Side-chain changes in a nanobody modeled against a Roadblock/LAMTOR2 domain

The target is a Roadblock/LAMTOR2 domain-containing protein from Desulfurobacterium, possibly a single domain of it.

Target sequence: MKEVLKNLAEESKEIKALAIVDEEGLIIAEYSKPNLNFDIEEMASLIITPALRLSEAFTDVNKEENLEEMVAFLTDNIVILYKLAYETYLVAVLEKTPLYGKARFIVKKNLVTLRETL

The binder is a 119-residue nanobody, numbered sequentially rather than by an antibody scheme.

Starting sequence: EVQLVESGGGVVQPGGSLRLSCAASGSTFSILVSAWYRQAPGKQRELVALIFESGFIISADSVKGRFTISRVNAKDTVYLQMNSLRPEDTALYYCYMRVEISGEKRQYWGQGTLVTVSS

The predicted pose of the binder on its target:
Amino acid sequence: MKEVLKNLAEESKEIKALAIVDEEGLIIAEYSKPNLNFDIEEMASLIITPALRLSEAFTDVNKEENLEEMVAFLTDNIVILYKLAYETYLVAVLEKTPLYGKARFIVKKNLVTLRETL
Amino acid sequence: EVQLVESGGGVVQPGGSLRLSCAASGSTFSILVSAWYRQAPGKQRELVALIFESGFIISADSVKGRFTISRVNAKDTVYLQMNSLRPEDTALYYCYMRVEISGEKRQYWGQGTLVTVSS
């Protein structure tokens, strides 16, 4: 699991850190590149709570409408949350750059592999 | 409030086995998630195994096939059966639980039990 995250992070310079977390932000696995000015566990905890509330709001109205991806554009980072499986989520922290779409594509295309390694 | 008490740590030779136990006690609660984490000297704490309320299990690759997490709901106890122990399994092992008390989710950690694998 950690090795899969490491390989994924190394596919793109723009990927700073990856974490698989539960619905409370508890780290299941993580990989962070060196010399970051943030803690991936803290980042995951900050995005998971609003993401779950947003997902519940839509699911309460329509059970077929579930959150699959949430993106936050911050001053220095782009933080993305993906639903994986069961009560698990992938959090990706990306470099703030016009080319973030390439990094997002790389993360998204690897979601199937990540789900299979759970 | 809930308290977690780990037991079963100790010194064992390579290839040996140990069974860790973590018993939860306190107010009326239901267990949502149980897990074992470990931390070796100079390393970050890592997940060993986790069991969700549904019974779905996640285990670290380094312990798959050797360690088994299980629970006995009637005893509010989670176990870690550790077989084929290696020196690299030497660490402080922590129990983690997420519980529901009166509609609120709470998270608890044990104080840890030491496992030493050496000749």

The target site includes an acidic stretch (Asp22, Glu23, Glu24), a hydrophobic stretch (Leu26, Ile27, Ile28), the segment from Tyr86 to Thr88, and the terminal residues Met1 and Leu118. All complexes described here are computed models, and all binding outcomes are predictions from them rather than measurements. Each step mutates the parent sequence, meaning the best design so far, and is compared with it.

Step 1, Phe56His in CDR2, weakens predicted binding. The original phenyl ring packs against target Tyr86, whereas the variant cannot be docked with confidence. Histidine is smaller and more polar, which may cost some packing in this background.

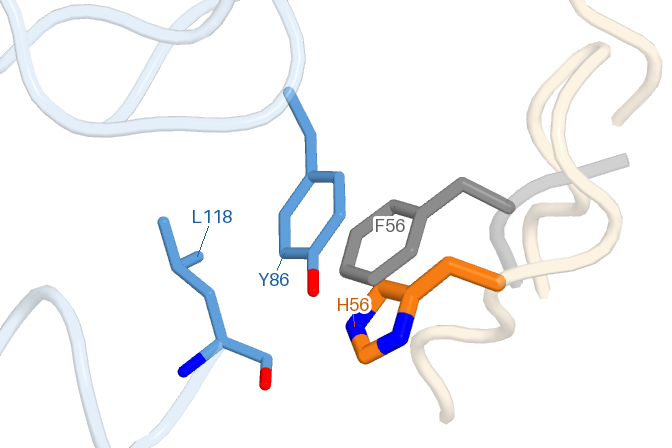
Phe56His near target Tyr86 and Leu118, with the old side chain gray, the new one orange and target residues blue. Here and below, any dashes link polar atoms that lie close in one sampled model; the text counts only contacts that most of the models share.

In step 2, Phe56Gln gives a poorer predicted binder, with no reliable placement. Glutamine is flexible and has no ring, so it plausibly offers target Tyr86 a less suitable surface.

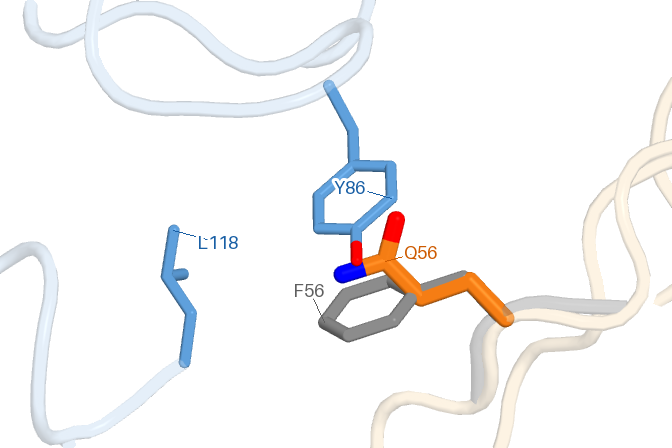
Phe56Gln laid onto the parent pose, with target Tyr86 and Leu118.

With Leu50Phe, step 3, predicted binding is weaker. This CDR2 leucine only grazes target Leu26 and Ile28. A larger side chain might be expected to fill the gap, but the complex becomes uncertain, suggesting that a rigid ring fits poorly.

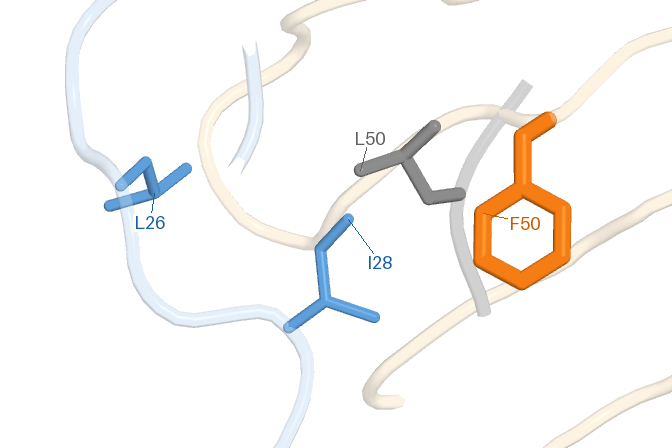
Leu50Phe beside target Leu26 and Ile28.

Step 4 introduces Ile58Thr, and predicted binding falls. The CDR2 isoleucine rests on target Ile28, and the variant has no dependable pose. Threonine keeps the branched shape but is shorter and carries a hydroxyl, probably a poor match for a hydrocarbon partner.

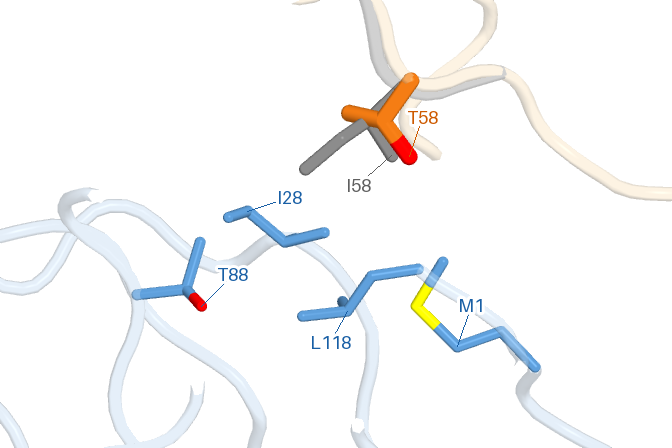
Ile58Thr laid onto the parent pose, with target Met1, Ile28, Thr88 and Leu118.

Tyr96Lys, in step 5, makes a poorer predicted binder. The tyrosine, in CDR3, lies against target Leu26. Lysine puts a flexible, charged chain at this hydrophobic contact, which may be why the model finds no settled arrangement.

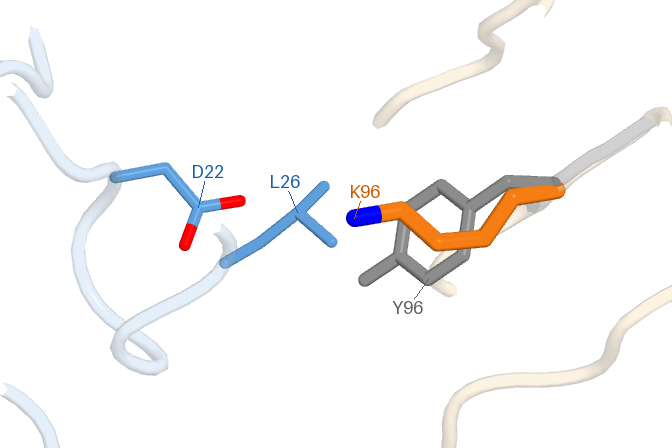
Tyr96Lys laid onto the parent pose, with target Asp22 and Leu26.

Step 6 combines Leu50Phe/Phe52Leu/Tyr96Asn, and predicted binding is weaker. In the parent, Phe52 of CDR2 packs against target Glu87 and Thr88, while binder positions 50 and 96 face target Leu26. The variant is not reliably placed. Leu50Phe is already unfavorable alone, so little can be concluded about the other mutations.

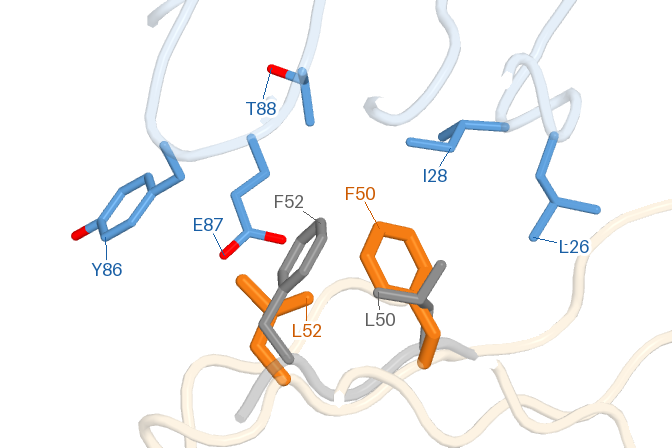
Phe52Leu and Leu50Phe laid onto the parent pose, with target Leu26, Ile28, Tyr86, Glu87 and Thr88.

In step 7, Tyr96Trp lowers predicted binding and leaves the pose in doubt. Aromatic character alone does not appear to suffice against target Leu26, and the indole may be too bulky. The starting design remains the parent sequence.

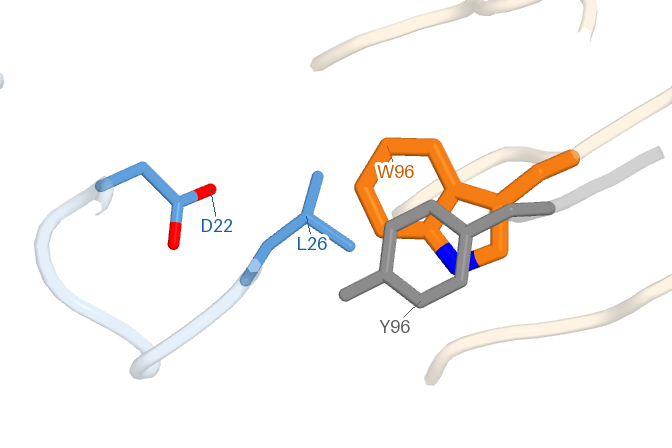
Tyr96Trp near target Asp22 and Leu26.

Step 8, Val33Asn/Ile58His/Arg98His, yields a poorer predicted binder. Val33 in CDR1 has no steady target contact, Ile58 covers target Ile28, and Arg98 in CDR3 forms salt bridges with target Asp22, Glu23 and Glu87 while lying against Glu24. No convincing complex emerges. Losing the positive charge and the aliphatic packing could each contribute, but their effects cannot be separated.

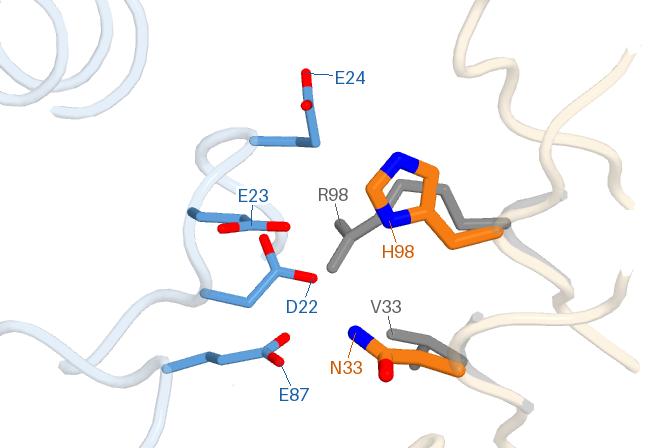
Arg98His and Val33Asn laid onto the parent pose, with target Asp22, Glu23, Glu24 and Glu87.

With Leu50Ile in step 9, predicted binding is much stronger. Leucine brushes target Leu26 and Ile28, isoleucine brushes only Leu26, and binder Phe52 gains packing against target Asp22. These contacts hardly explain so large a gain, though branching nearer the backbone may help position CDR2. The mutation enters the parent sequence.

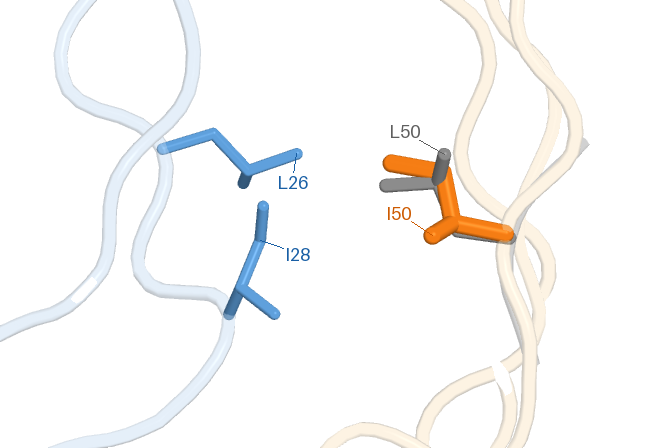
Leu50Ile beside target Leu26 and Ile28.

Step 10, Glu53Asp/Phe56His/Tyr96Phe, produces a better predicted binder. Position 53 in CDR2 has no steady contact before or after, His56 keeps the packing on target Tyr86, and Phe96 keeps that on target Leu26. Binder Phe52 loses its packing on target Asp22 and Glu87, and binder Ile58 on target Ile28, so the contacts do not account for the gain. No single mutation can be credited, and since Phe56His is unfavorable alone in the starting design, context seems to matter. All three are carried forward.

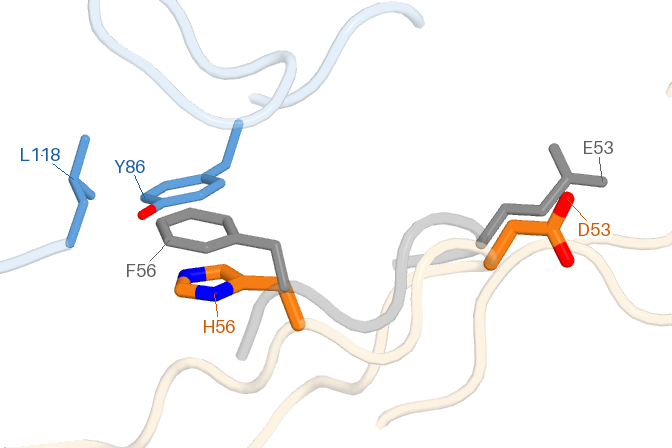
Phe56His and Glu53Asp, with target Tyr86 and Leu118.

In step 11, His56Leu weakens predicted binding sharply. Leucine scarcely reaches target Tyr86, against which histidine packs. Binder Ser54 now contacts that tyrosine and binder Phe52 regains target Asp22 and Glu87, without making up the loss. A flat ring appears to suit position 56 better than a branched aliphatic group.

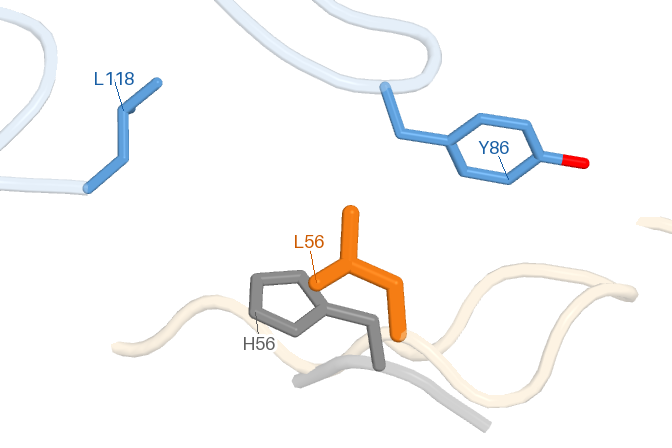
His56Leu near target Tyr86 and Leu118.

Phe96Val, step 12, gives a far poorer predicted binder whose placement is uncertain. Valine is hydrophobic but probably too short to cover target Leu26 as phenylalanine does. Together with the tryptophan result, this suggests a narrow size preference.

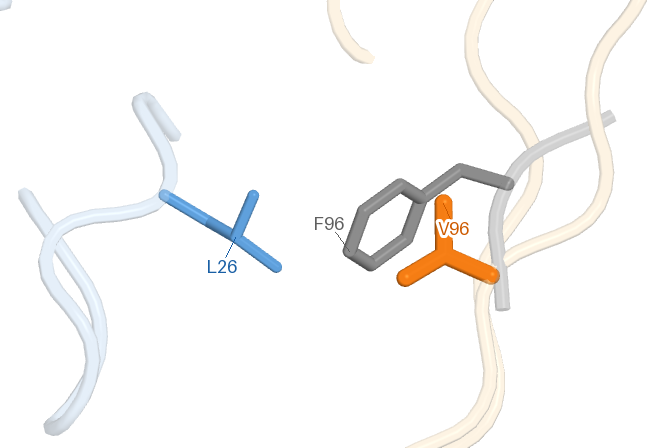
Phe96Val beside target Leu26.

Step 13 is His56Arg, and predicted binding is much weaker. Packing against target Tyr86 gives way to a hydrogen bond with its backbone, and binder Phe52 regains contact with target Glu87. The new polar bond seems a poor exchange for a compact ring against the tyrosine.

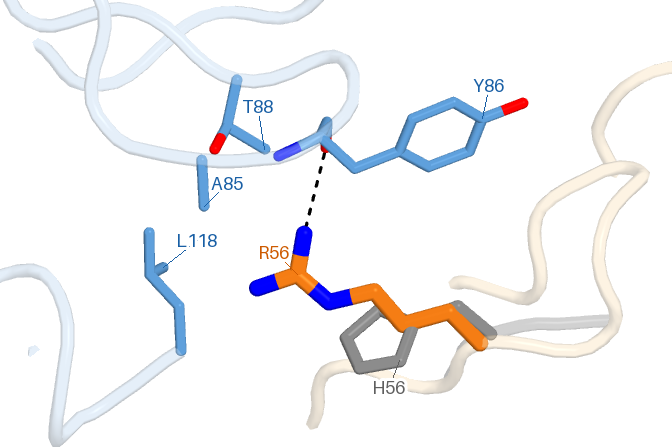
His56Arg with target Ala85, Tyr86, Thr88 and Leu118.

In step 14, Phe52Ser causes a large drop in predicted binding. In the current parent, Phe52 only skims target Asp22, Ile28, Tyr86 and Thr88, yet the serine variant cannot be placed reliably. Nonpolar bulk between these residues may matter even when each contact is light.

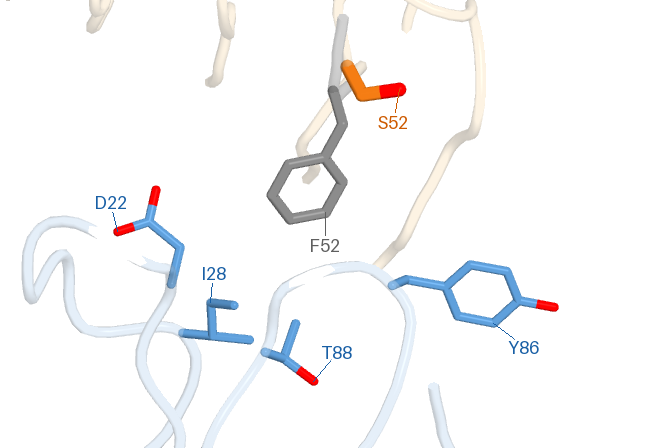
Phe52Ser laid onto the parent pose, with target Asp22, Ile28, Tyr86 and Thr88.

Step 15, Arg98Lys, makes a much poorer predicted binder. The arginine at this stage forms a salt bridge with target Asp22 and lies along Glu24. Lysine keeps the charge but yields no trustworthy pose, which points to the reach and hydrogen-bonding geometry of the flat guanidinium group.

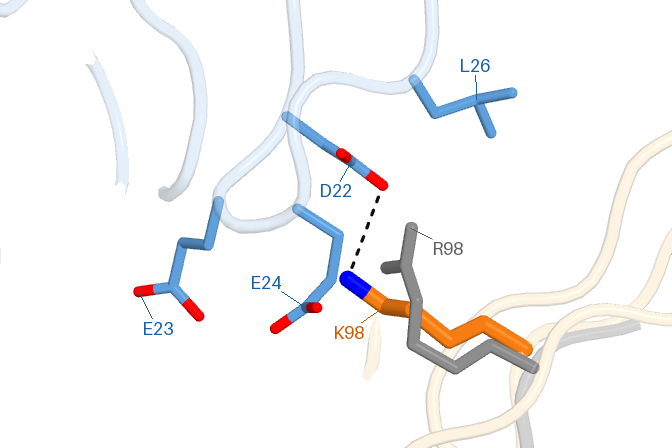
Arg98Lys with target Asp22, Glu23, Glu24 and Leu26.

With Lys105Asn in step 16, predicted binding is essentially unchanged. The CDR3 lysine forms salt bridges with target Glu23 and Glu24. Asparagine instead hydrogen-bonds to and packs against Glu24, and binder Arg98 gains a salt bridge to the same residue, possibly compensating. The parent sequence keeps lysine.

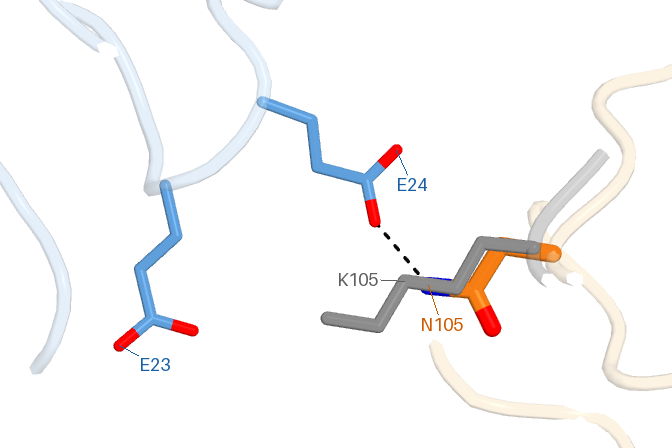
Lys105Asn beside target Glu23 and Glu24.

Step 17 combines Phe52Ser/Ser59Thr/Lys105Tyr, and predicted binding is far weaker. The mutations remove the ring at position 52, enlarge a CDR2 serine that grazes target Met1, and take away the charge paired with target Glu23 and Glu24. The resulting pose is unreliable. Phe52Ser alone causes a large loss, so the other changes cannot be judged.

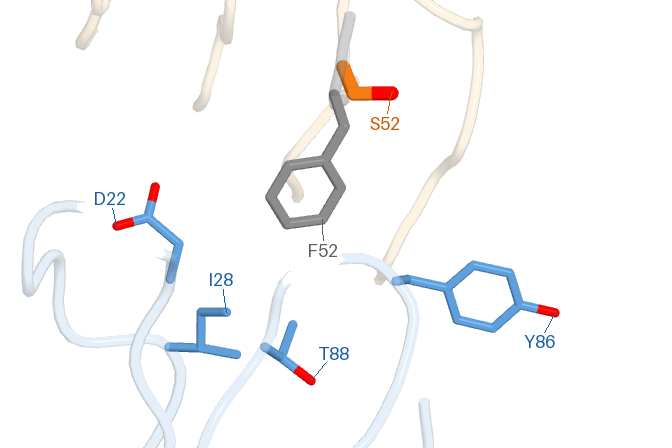
Phe52Ser laid onto the parent pose, with target Asp22, Ile28, Tyr86 and Thr88.

In step 18, Arg98Tyr gives a markedly poorer predicted binder with no well-defined complex. Tyrosine offers a flat group and a hydrogen-bond donor but cannot form the salt bridge with target Asp22. Taken with the lysine variant, this suggests that both the charge and the shape of arginine matter.

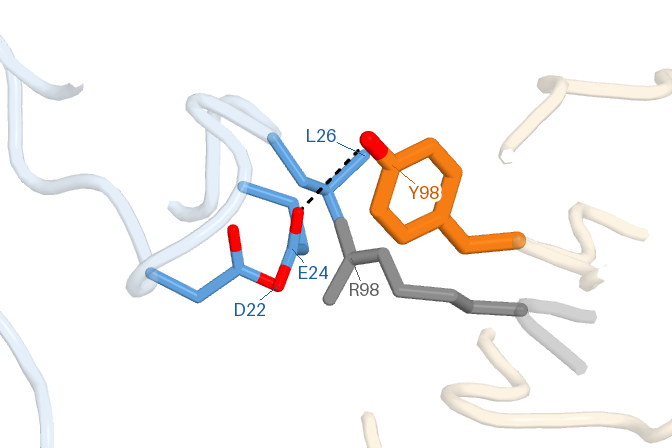
Arg98Tyr with target Asp22, Glu24 and Leu26.

Step 19, Phe52Leu, strengthens predicted binding. Leucine keeps the light contacts with target Asp22, Ile28, Tyr86 and Thr88 and also brushes Glu87. Binder Ser54 gains hydrogen bonds to target Glu87, including a backbone bond, although binder Asp53 now sits near the like-charged target Glu23. Leucine may preserve the nonpolar bulk that serine lacks while letting CDR2 settle closer. The mutation, also present in the unfavorable combination of step 6, is retained here.

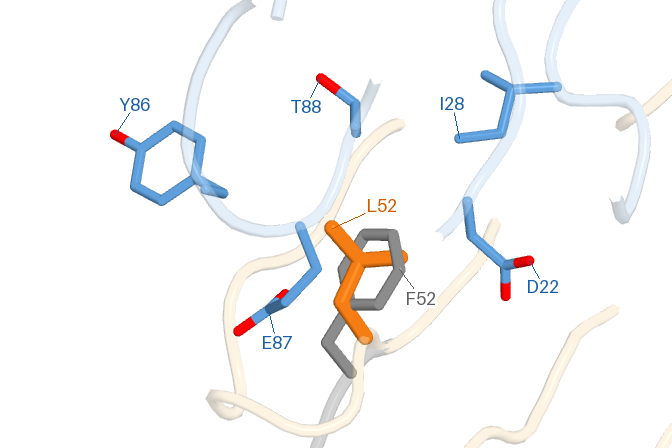
Phe52Leu with target Asp22, Ile28, Tyr86, Glu87 and Thr88.

The best design overall carries Leu50Ile/Phe52Leu/Glu53Asp/Phe56His/Tyr96Phe. It is a far better predicted binder than the starting design, and its interface is modeled with confidence.

Final sequence: EVQLVESGGGVVQPGGSLRLSCAASGSTFSILVSAWYRQAPGKQRELVAIILDSGHIISADSVKGRFTISRVNAKDTVYLQMNSLRPEDTALYYCFMRVEISGEKRQYWGQGTLVTVSS

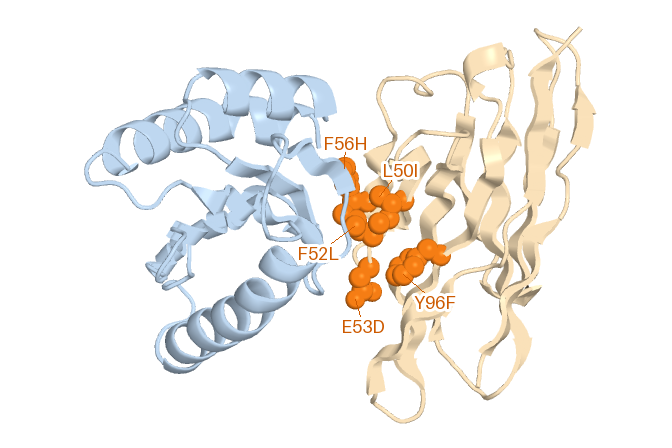
The whole final complex, with the target pale blue, the binder pale orange and side chains that differ from the start as orange spheres.

The predictions favor a binder that covers the target's hydrophobic stretch with nonpolar side chains of well-matched size. Binder Phe96 and framework Tyr37 and Trp109 pack on target Leu26, while framework Leu47 meets target Ile28 and binder Ile58 spans target Met1, Ile28 and Leu118. Framework Tyr37 and Asp61 also hydrogen-bond to the backbone of target Ile27 and Met1, respectively, though no framework position is varied here.

Around this core, the models prefer isoleucine at binder position 50, leucine at 52, and a ring at 56 against target Tyr86, with binder Ser54 bonding to target Glu87. The acidic stretch calls for arginine at binder position 98, paired with target Asp22, whereas 105 accepts lysine or asparagine. The predictions argue against phenylalanine at 50, serine at 52, the non-ring residues tried at 56, polar residues at 58, charged, small or oversized side chains at 96, and replacing Arg98, even with lysine.